The target is a bacterial DUF2853 family protein.

Target sequence: MSKFDEKLATYEAALKKIDSKADMDLLRKVTKGLGPSIYNNDSNKVACSQKSEMERLVKNFCVKKLGVDQAAGEKAAAEVCAQYTERSKHRPVFYYLVVKNLGKESVYA

Starting nanobody, numbered sequentially along the chain: EVQLVESGGGLVQPGGSLTLSCAASGFSIIDFVMAWYRQAPGKKRELVAGITIAGWTAYMDSVKGRFTISRDNAKNSVYLQMNSLRAEDTAVYYCAALYDDGRRAYGYWGQGTLVTVSS

A model of the two together, with the target as the first chain:
Amino acid sequence: MSKFDEKLATYEAALKKIDSKADMDLLRKVTKGLGPSIYNNDSNKVACSQKSEMERLVKNFCVKKLGVDQAAGEKAAAEVCAQYTERSKHRPVFYYLVVKNLGKESVYA
Amino acid sequence: EVQLVESGGGLVQPGGSLTLSCAASGFSIIDFVMAWYRQAPGKKRELVAGITIAGWTAYMDSVKGRFTISRDNAKNSVYLQMNSLRAEDTAVYYCAALYDDGRRAYGYWGQGTLVTVSS
């Protein structure tokens, strides 16, 4: 099993606890789009209690990659922070939930 | 020692308004995502509204435009203004404080306050 497949399996398991009907093909594409950052224990987590990290997530992912305005990105991030209450927030799972919240699956088509 | 205490619940007629308050003690809410959840009898607990440390808010669809979450870090408190109440809003409402810095994640929960919307 590749290192990528090991990480993806971890993210699939975490996502199933949140959404039993989750789209695992989309999760795979989101995970692949994060590149090597998934192999670093700091960069593969999202910290809702760190304001500057959340601001960068909205600017660099929601606005720049997903193409939504600032307010829509902020709202999506707030919802996912309140929804995803597991001990560690895996970045690919967090990003997946943001994509679903904003209806931006087509970015990963 | 750590507590979240909800207040402001009660009996209200459809179309009425209530303000729920949640006071935290034993810790500061400043670095916590604060949220209101509710649970009706026989149903799963569901997220109603959340507010991040940056003040960004989110609401479940059925309460958008009717409910407003706010926080006052100086008073260590969080609020839920509920307007245009409906029978479907009847539930026990729980305040939650959620911390996650990427290394540790944990949460505190209040005991709940009952809101009954009935004619």

Every structure and binding outcome here is computed; none has been measured.

## Variant 1: Trp56Arg

We begin in the nanobody's CDR2 with Trp56Arg, a far poorer predicted binder than the starting design, our first reference. The tryptophan lies against the target's helical residues Met54, Glu55, Val58, Glu74 and Ala77. With arginine, no reliable complex emerges. Despite the nearby glutamates, a flexible cation probably cannot replace that broad ring. We keep tryptophan.

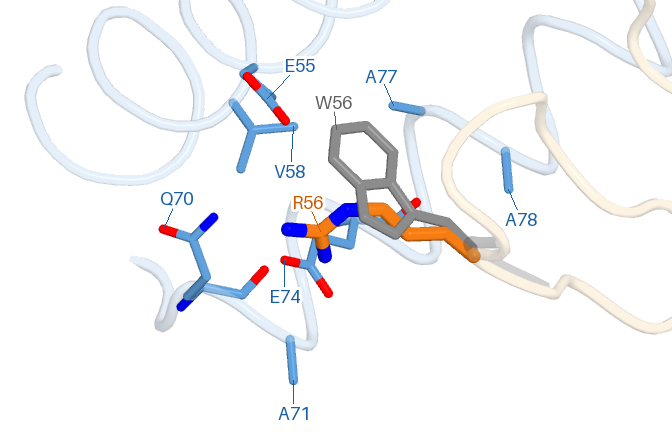
Trp56Arg is laid onto the earlier pose near target Glu55, Val58 and Glu74, with the old side chain gray, the new one orange and target residues blue. Dashes in these pictures mark polar contacts in a single prediction; the text counts only contacts that most of the models share.

## Variant 2: Ala54Gln

Ala54Gln, also in CDR2, is predicted to improve binding. Alanine rests against target Lys51; glutamine keeps that contact and hydrogen-bonds to the lysine's backbone. Elsewhere, binder Trp56 gains a hydrogen bond to target Glu74, while binder Asp101 loses its backbone bond to target Gln50. The longer, polar side chain plausibly helps, and this becomes the reference.

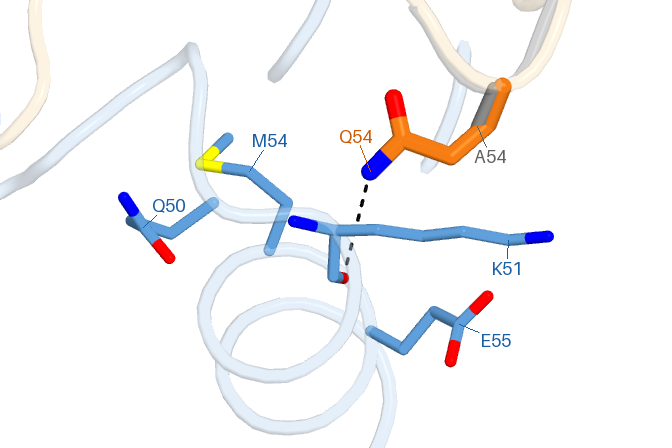
Ala54Gln is shown with target Gln50, Lys51, Met54 and Glu55.

## Variant 3: Thr52Asp

With Thr52Asp in CDR2, predicted binding is greatly reduced. Threonine sits against target Ala78, whereas the aspartate variant cannot be placed with confidence. A charge may be costly to shield from water beside that nonpolar helix residue. Threonine stays.

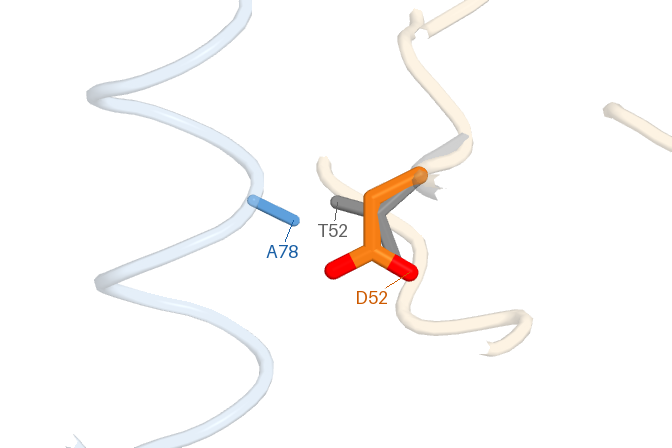
Thr52Asp is overlaid on the earlier pose beside target Ala78.

## Variant 4: Tyr99Ser

Moving to CDR3, Tyr99Ser is predicted to impair binding severely. Tyrosine covers Ser49 in a target loop, and with serine the binding arrangement becomes uncertain. Both residues have a hydroxyl, so the missing ring is the likely problem. We retain tyrosine.

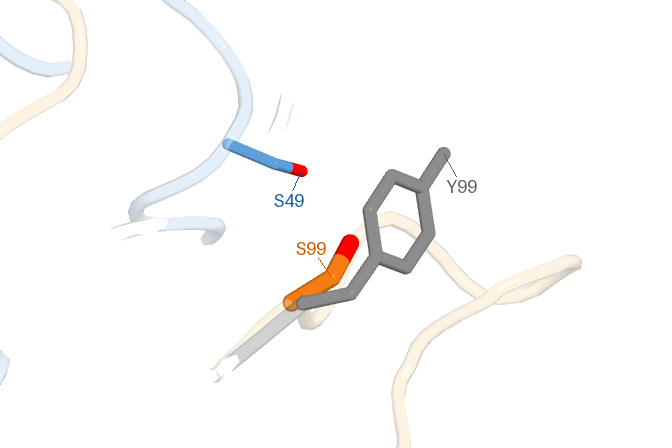
Tyr99Ser appears next to target Ser49.

## Variant 5: Gln54Tyr

Back in CDR2, Gln54Tyr is a much poorer predicted binder. Glutamine touches target Lys51 and bonds to its backbone; tyrosine yields no dependable complex. A site that accepts alanine and flexible glutamine may lack room for a rigid ring, so glutamine remains.

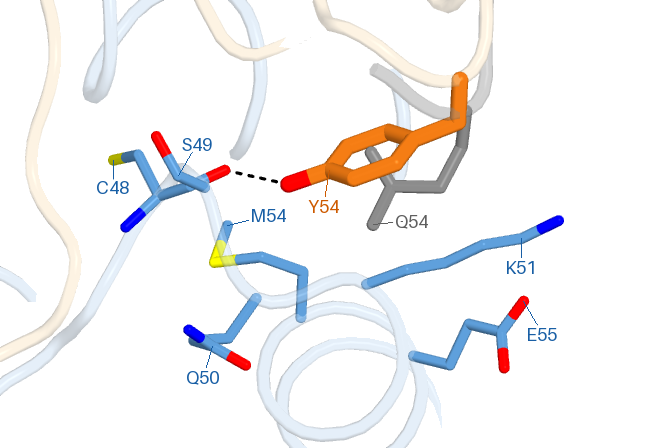
Gln54Tyr is drawn among target residues including Gln50, Lys51 and Glu55.

## Variant 6: Trp56Leu

Trp56Leu sharply reduces predicted binding. In the reference, this CDR2 tryptophan spans the target patch around Met54, Val58 and Ala77 and hydrogen-bonds to Glu74. Leucine gives no convincing placement, suggesting that being hydrophobic is not enough here. The reference stands.

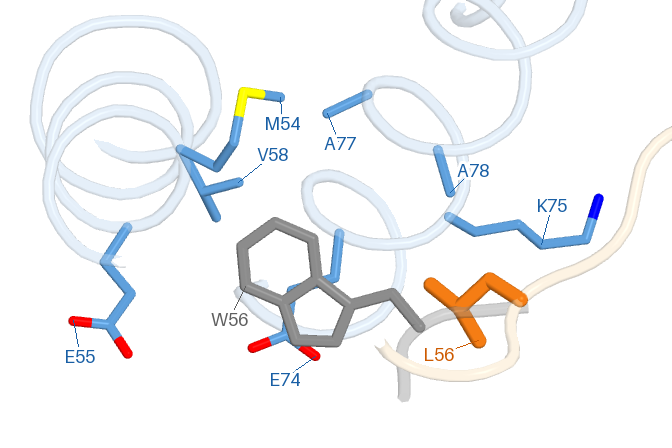
Trp56Leu faces target Met54, Val58, Glu74 and Ala77.

## Variant 7: Trp56Phe

What about Trp56Phe? Predicted binding is again greatly reduced, and we keep tryptophan. Phenylalanine is aromatic, but offers the target helices less surface and has no ring NH to donate to target Glu74. With no trustworthy complex to inspect, we cannot separate those explanations.

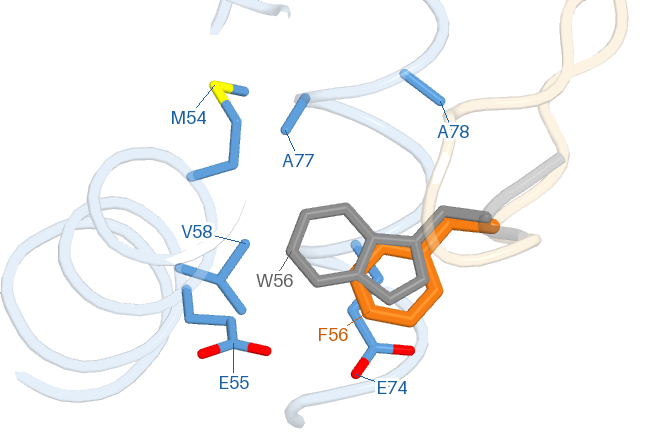
Trp56Phe is shown against target Met54, Glu55, Val58 and Glu74.

## Variant 8: Val33Pro

In CDR1, Val33Pro is a far poorer predicted binder. Valine contacts target Cys81, while the proline variant finds no well-defined position on the target. Proline restricts the backbone and removes its NH, which may distort this part of the nanobody. Valine stays.

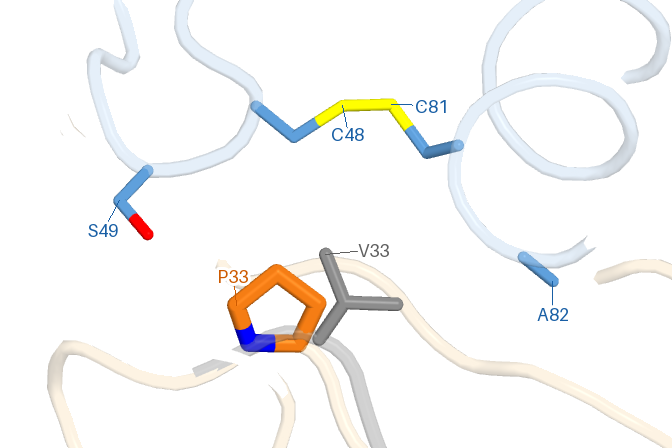
Val33Pro appears with target Cys48, Ser49, Cys81 and Ala82.

## Variant 9: Asp101Gly

Asp101Gly, in CDR3, is predicted to impair binding. Aspartate and glycine both merely graze target Ala47, Ser49 and Gln50, so the contacts do not explain the result. Glycine might loosen the binder's loop. We keep aspartate.

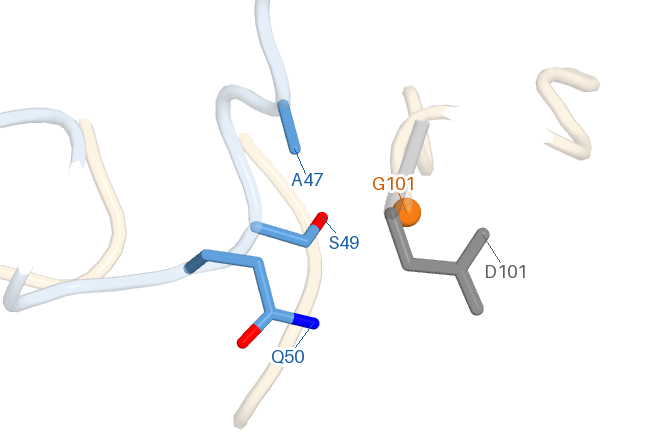
Asp101Gly is drawn near target Ala47, Ser49 and Gln50.

## Variant 10: Gly107Asn

Further along CDR3, Gly107Asn is a better predicted binder. Glycine has no consistent contact with the target, whereas asparagine hydrogen-bonds to the backbone of target Thr85. Meanwhile, binder Gln54 and Trp56 lose their hydrogen bonds to target Lys51 and Glu74, respectively. The new attachment to a target loop may outweigh those losses, and neither lost bond seems essential. This becomes the reference, carrying Ala54Gln/Gly107Asn.

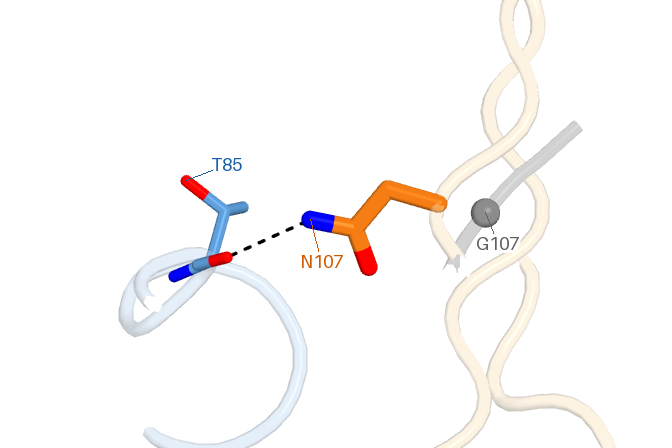
Gly107Asn sits beside target Thr85.

## Variant 11: Val33Met

With Val33Met in CDR1, predicted binding is strongly reduced. Methionine keeps valine's contacts with target Cys81 and Ala82 and also reaches Ala78. But binder Leu47 loses target Gln83, binder Leu98 loses target Ala82, and binder Lys64 approaches the like-charged target Lys75. The longer side chain may shift its neighbors out of place, so we retain valine.

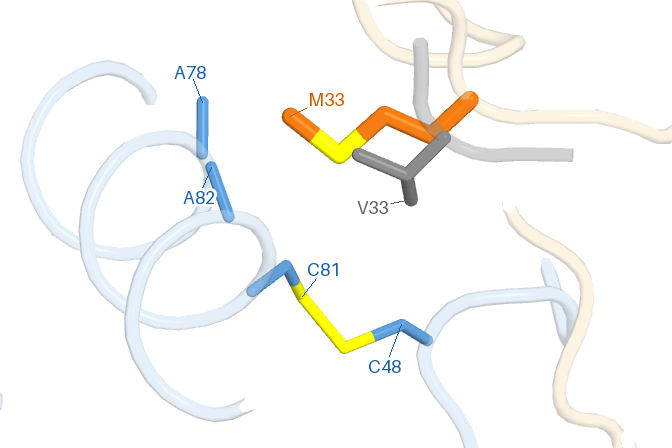
Val33Met is shown with target Cys48, Ala78, Cys81 and Ala82.

## Variant 12: Asp101Val

Asp101Val, in CDR3, is a much poorer predicted binder. Aspartate now rests on target Gln50, and valine touches Ser49 as well. Some contacts appear elsewhere, but binder Asp100 loses its backbone pairing with target Cys48, and binder Val33 and Leu98 leave target Ala82. Taken with the glycine result, this suggests that aspartate supports a useful loop shape. It stays.

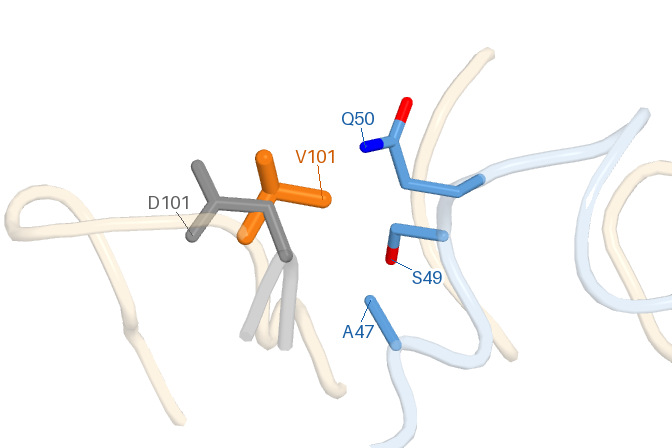
Asp101Val appears alongside target Ala47, Ser49 and Gln50.

## Variant 13: Leu98Tyr

Leu98Tyr, also in CDR3, is predicted to impair binding greatly. Leucine touches target Ala82 and Thr85; tyrosine keeps only Thr85. Binder Val33 also loses target Ala82, binder Asp100 no longer nestles against target Lys89, and binder Lys64 nears target Lys75. The ring probably fits this space badly, and we keep leucine.

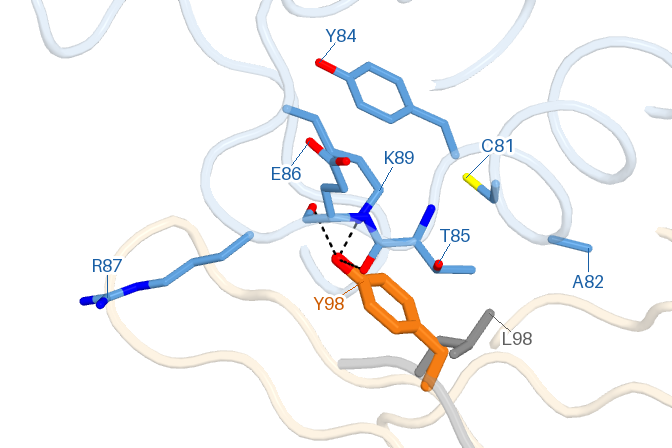
Leu98Tyr is drawn with target residues including Ala82, Thr85 and Lys89.

## Variant 14: Tyr59Asn

Tyr59Asn, in CDR2, leaves predicted binding essentially unchanged. Either residue only brushes target Glu79, consistent with a peripheral position. Target Lys75 gains a contact with binder Ala58 but also comes near the positive charge of binder Lys64. The mutation is not carried forward.

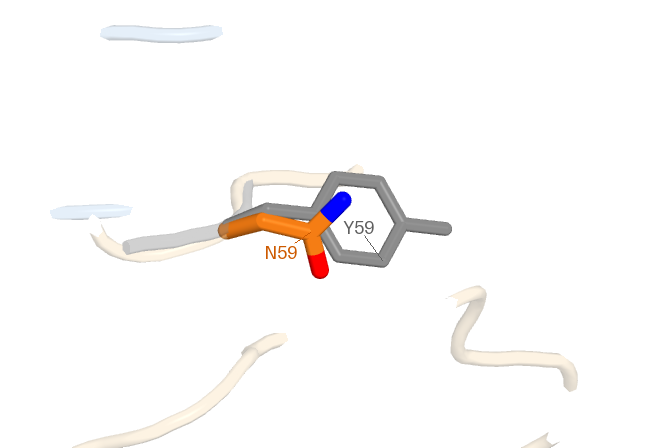
Tyr59Asn is shown with no target residue close enough to draw.

## Variant 15: Asp100Leu

For Asp100Leu in CDR3, predicted binding is severely reduced. The aspartate's backbone hydrogen-bonds with the backbones of target Cys48 and Ser49, while its side chain forms a salt bridge with target Lys89. Leucine gives no reliable complex. A bulky, nonpolar group may be incompatible with this close polar fit, and aspartate remains.

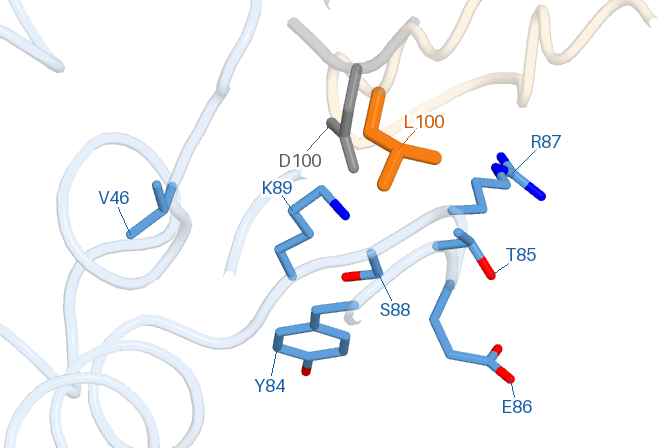
Asp100Leu appears among target residues including Val46, Arg87 and Lys89.

## Variant 16: Trp56Phe

We revisit Trp56Phe on the current reference, and it is again a far poorer predicted binder, with no credible placement. Notice that this reference's tryptophan covers the target helices without hydrogen-bonding to Glu74. That points to its size and shape as the likelier requirement. Tryptophan stays.

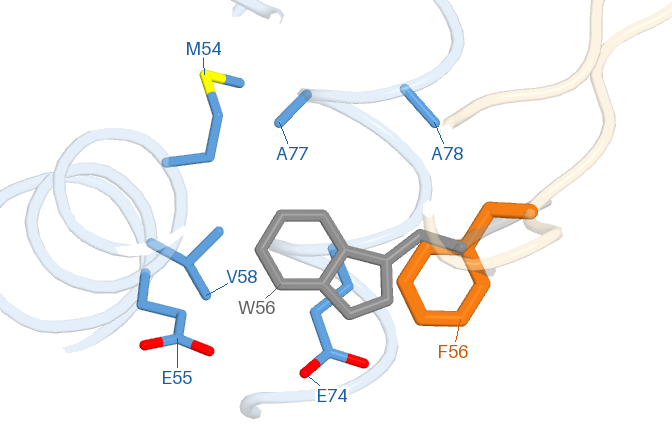
Trp56Phe is drawn beside target Met54, Val58, Glu74 and Ala77.

## Variant 17: Tyr99Phe

With Tyr99Phe in CDR3, predicted binding is about the same. Phenylalanine lies against target Ser49 just as tyrosine does. Recall the serine variant: together they suggest that the ring matters and the hydroxyl is dispensable. The reference keeps tyrosine.

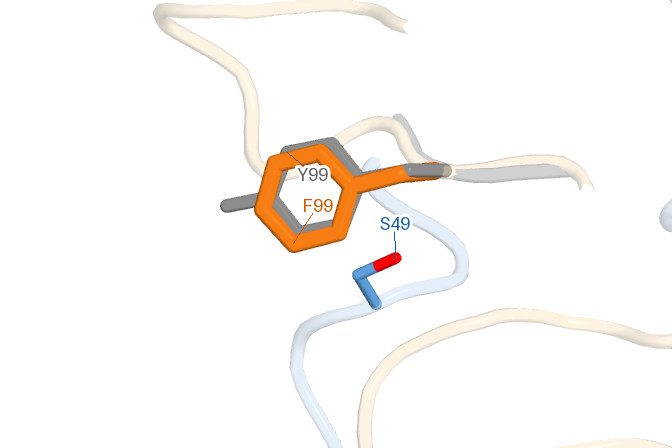
Tyr99Phe is shown next to target Ser49.

## Variant 18: Gly50Met

Gly50Met, in CDR2, is predicted to impair binding strongly. Glycine scarcely reaches target Ala82, while methionine presses against Cys81 and Ala82. There are gains elsewhere, including a salt bridge from binder Lys64 to target Glu79. Yet binder Val33 loses target Cys81 and Ala82, and binder Asp31 loses its backbone hydrogen bond to target Ser49. Methionine seems to displace existing contacts, so we keep glycine.

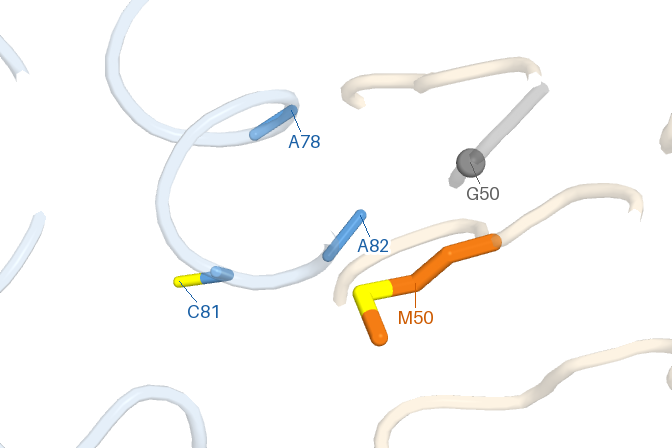
Gly50Met faces target Ala78, Cys81 and Ala82.

## Variant 19: Asp100Ser

Asp100Ser, in CDR3, leaves predicted binding roughly unchanged. Serine preserves the backbone hydrogen bonds to target Cys48 and Ser49 and still touches Lys89, but the salt bridge is gone. Set beside leucine, this suggests that a small polar residue matters more than a negative charge. The reference stands.

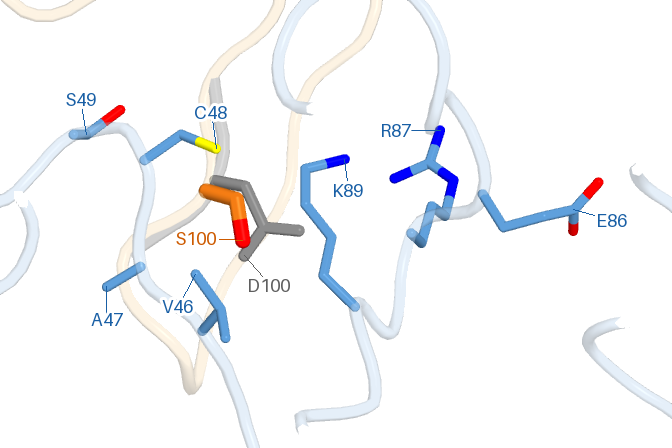
Asp100Ser is drawn with target residues including Cys48, Ser49 and Lys89.

## What the predictions favor

The best design in the series carries Ala54Gln/Gly107Asn. It is a far better predicted binder than the start, with a confidently modelled interface.

Final sequence: EVQLVESGGGLVQPGGSLTLSCAASGFSIIDFVMAWYRQAPGKKRELVAGITIQGWTAYMDSVKGRFTISRDNAKNSVYLQMNSLRAEDTAVYYCAALYDDGRRAYNYWGQGTLVTVSS

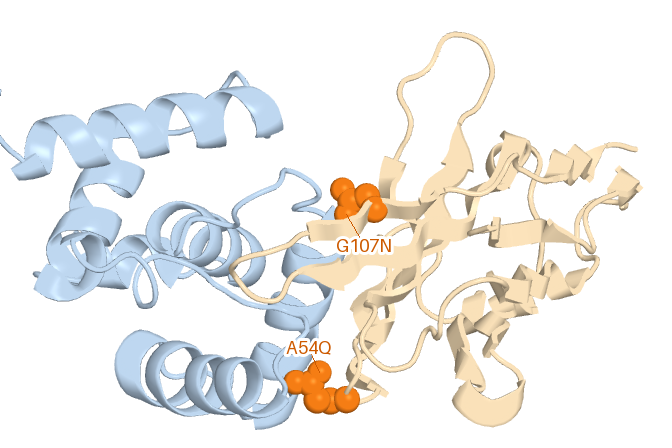
The final complex shows the target in pale blue and the binder in pale orange, with the Ala54Gln/Gly107Asn side chains as orange spheres.

So what does this target want? Against its helices, the predictions favor the binder's broad Trp56 ring, which arginine, leucine and phenylalanine all fail to replace. Around target Ala78, Cys81 and Ala82, they favor the close fit of binder Val33, Gly50, Thr52 and Leu98.

Along the target's loops, they favor an aromatic ring at binder position 99, a small polar residue at 100 that preserves backbone pairing, and aspartate at 101. Amide side chains suit binder positions 54 and 107, with glutamine against target Lys51 and asparagine reaching the backbone of target Thr85.

In the binder, the predictions argue against extra bulk at 33, 50 and 98, proline at 33, aspartate at 52, tyrosine at 54, and branched hydrophobic residues at 100 and 101. Methionine at 33 or 50 touches more of the target yet reduces predicted binding, so judge each new contact together with what its neighbors lose.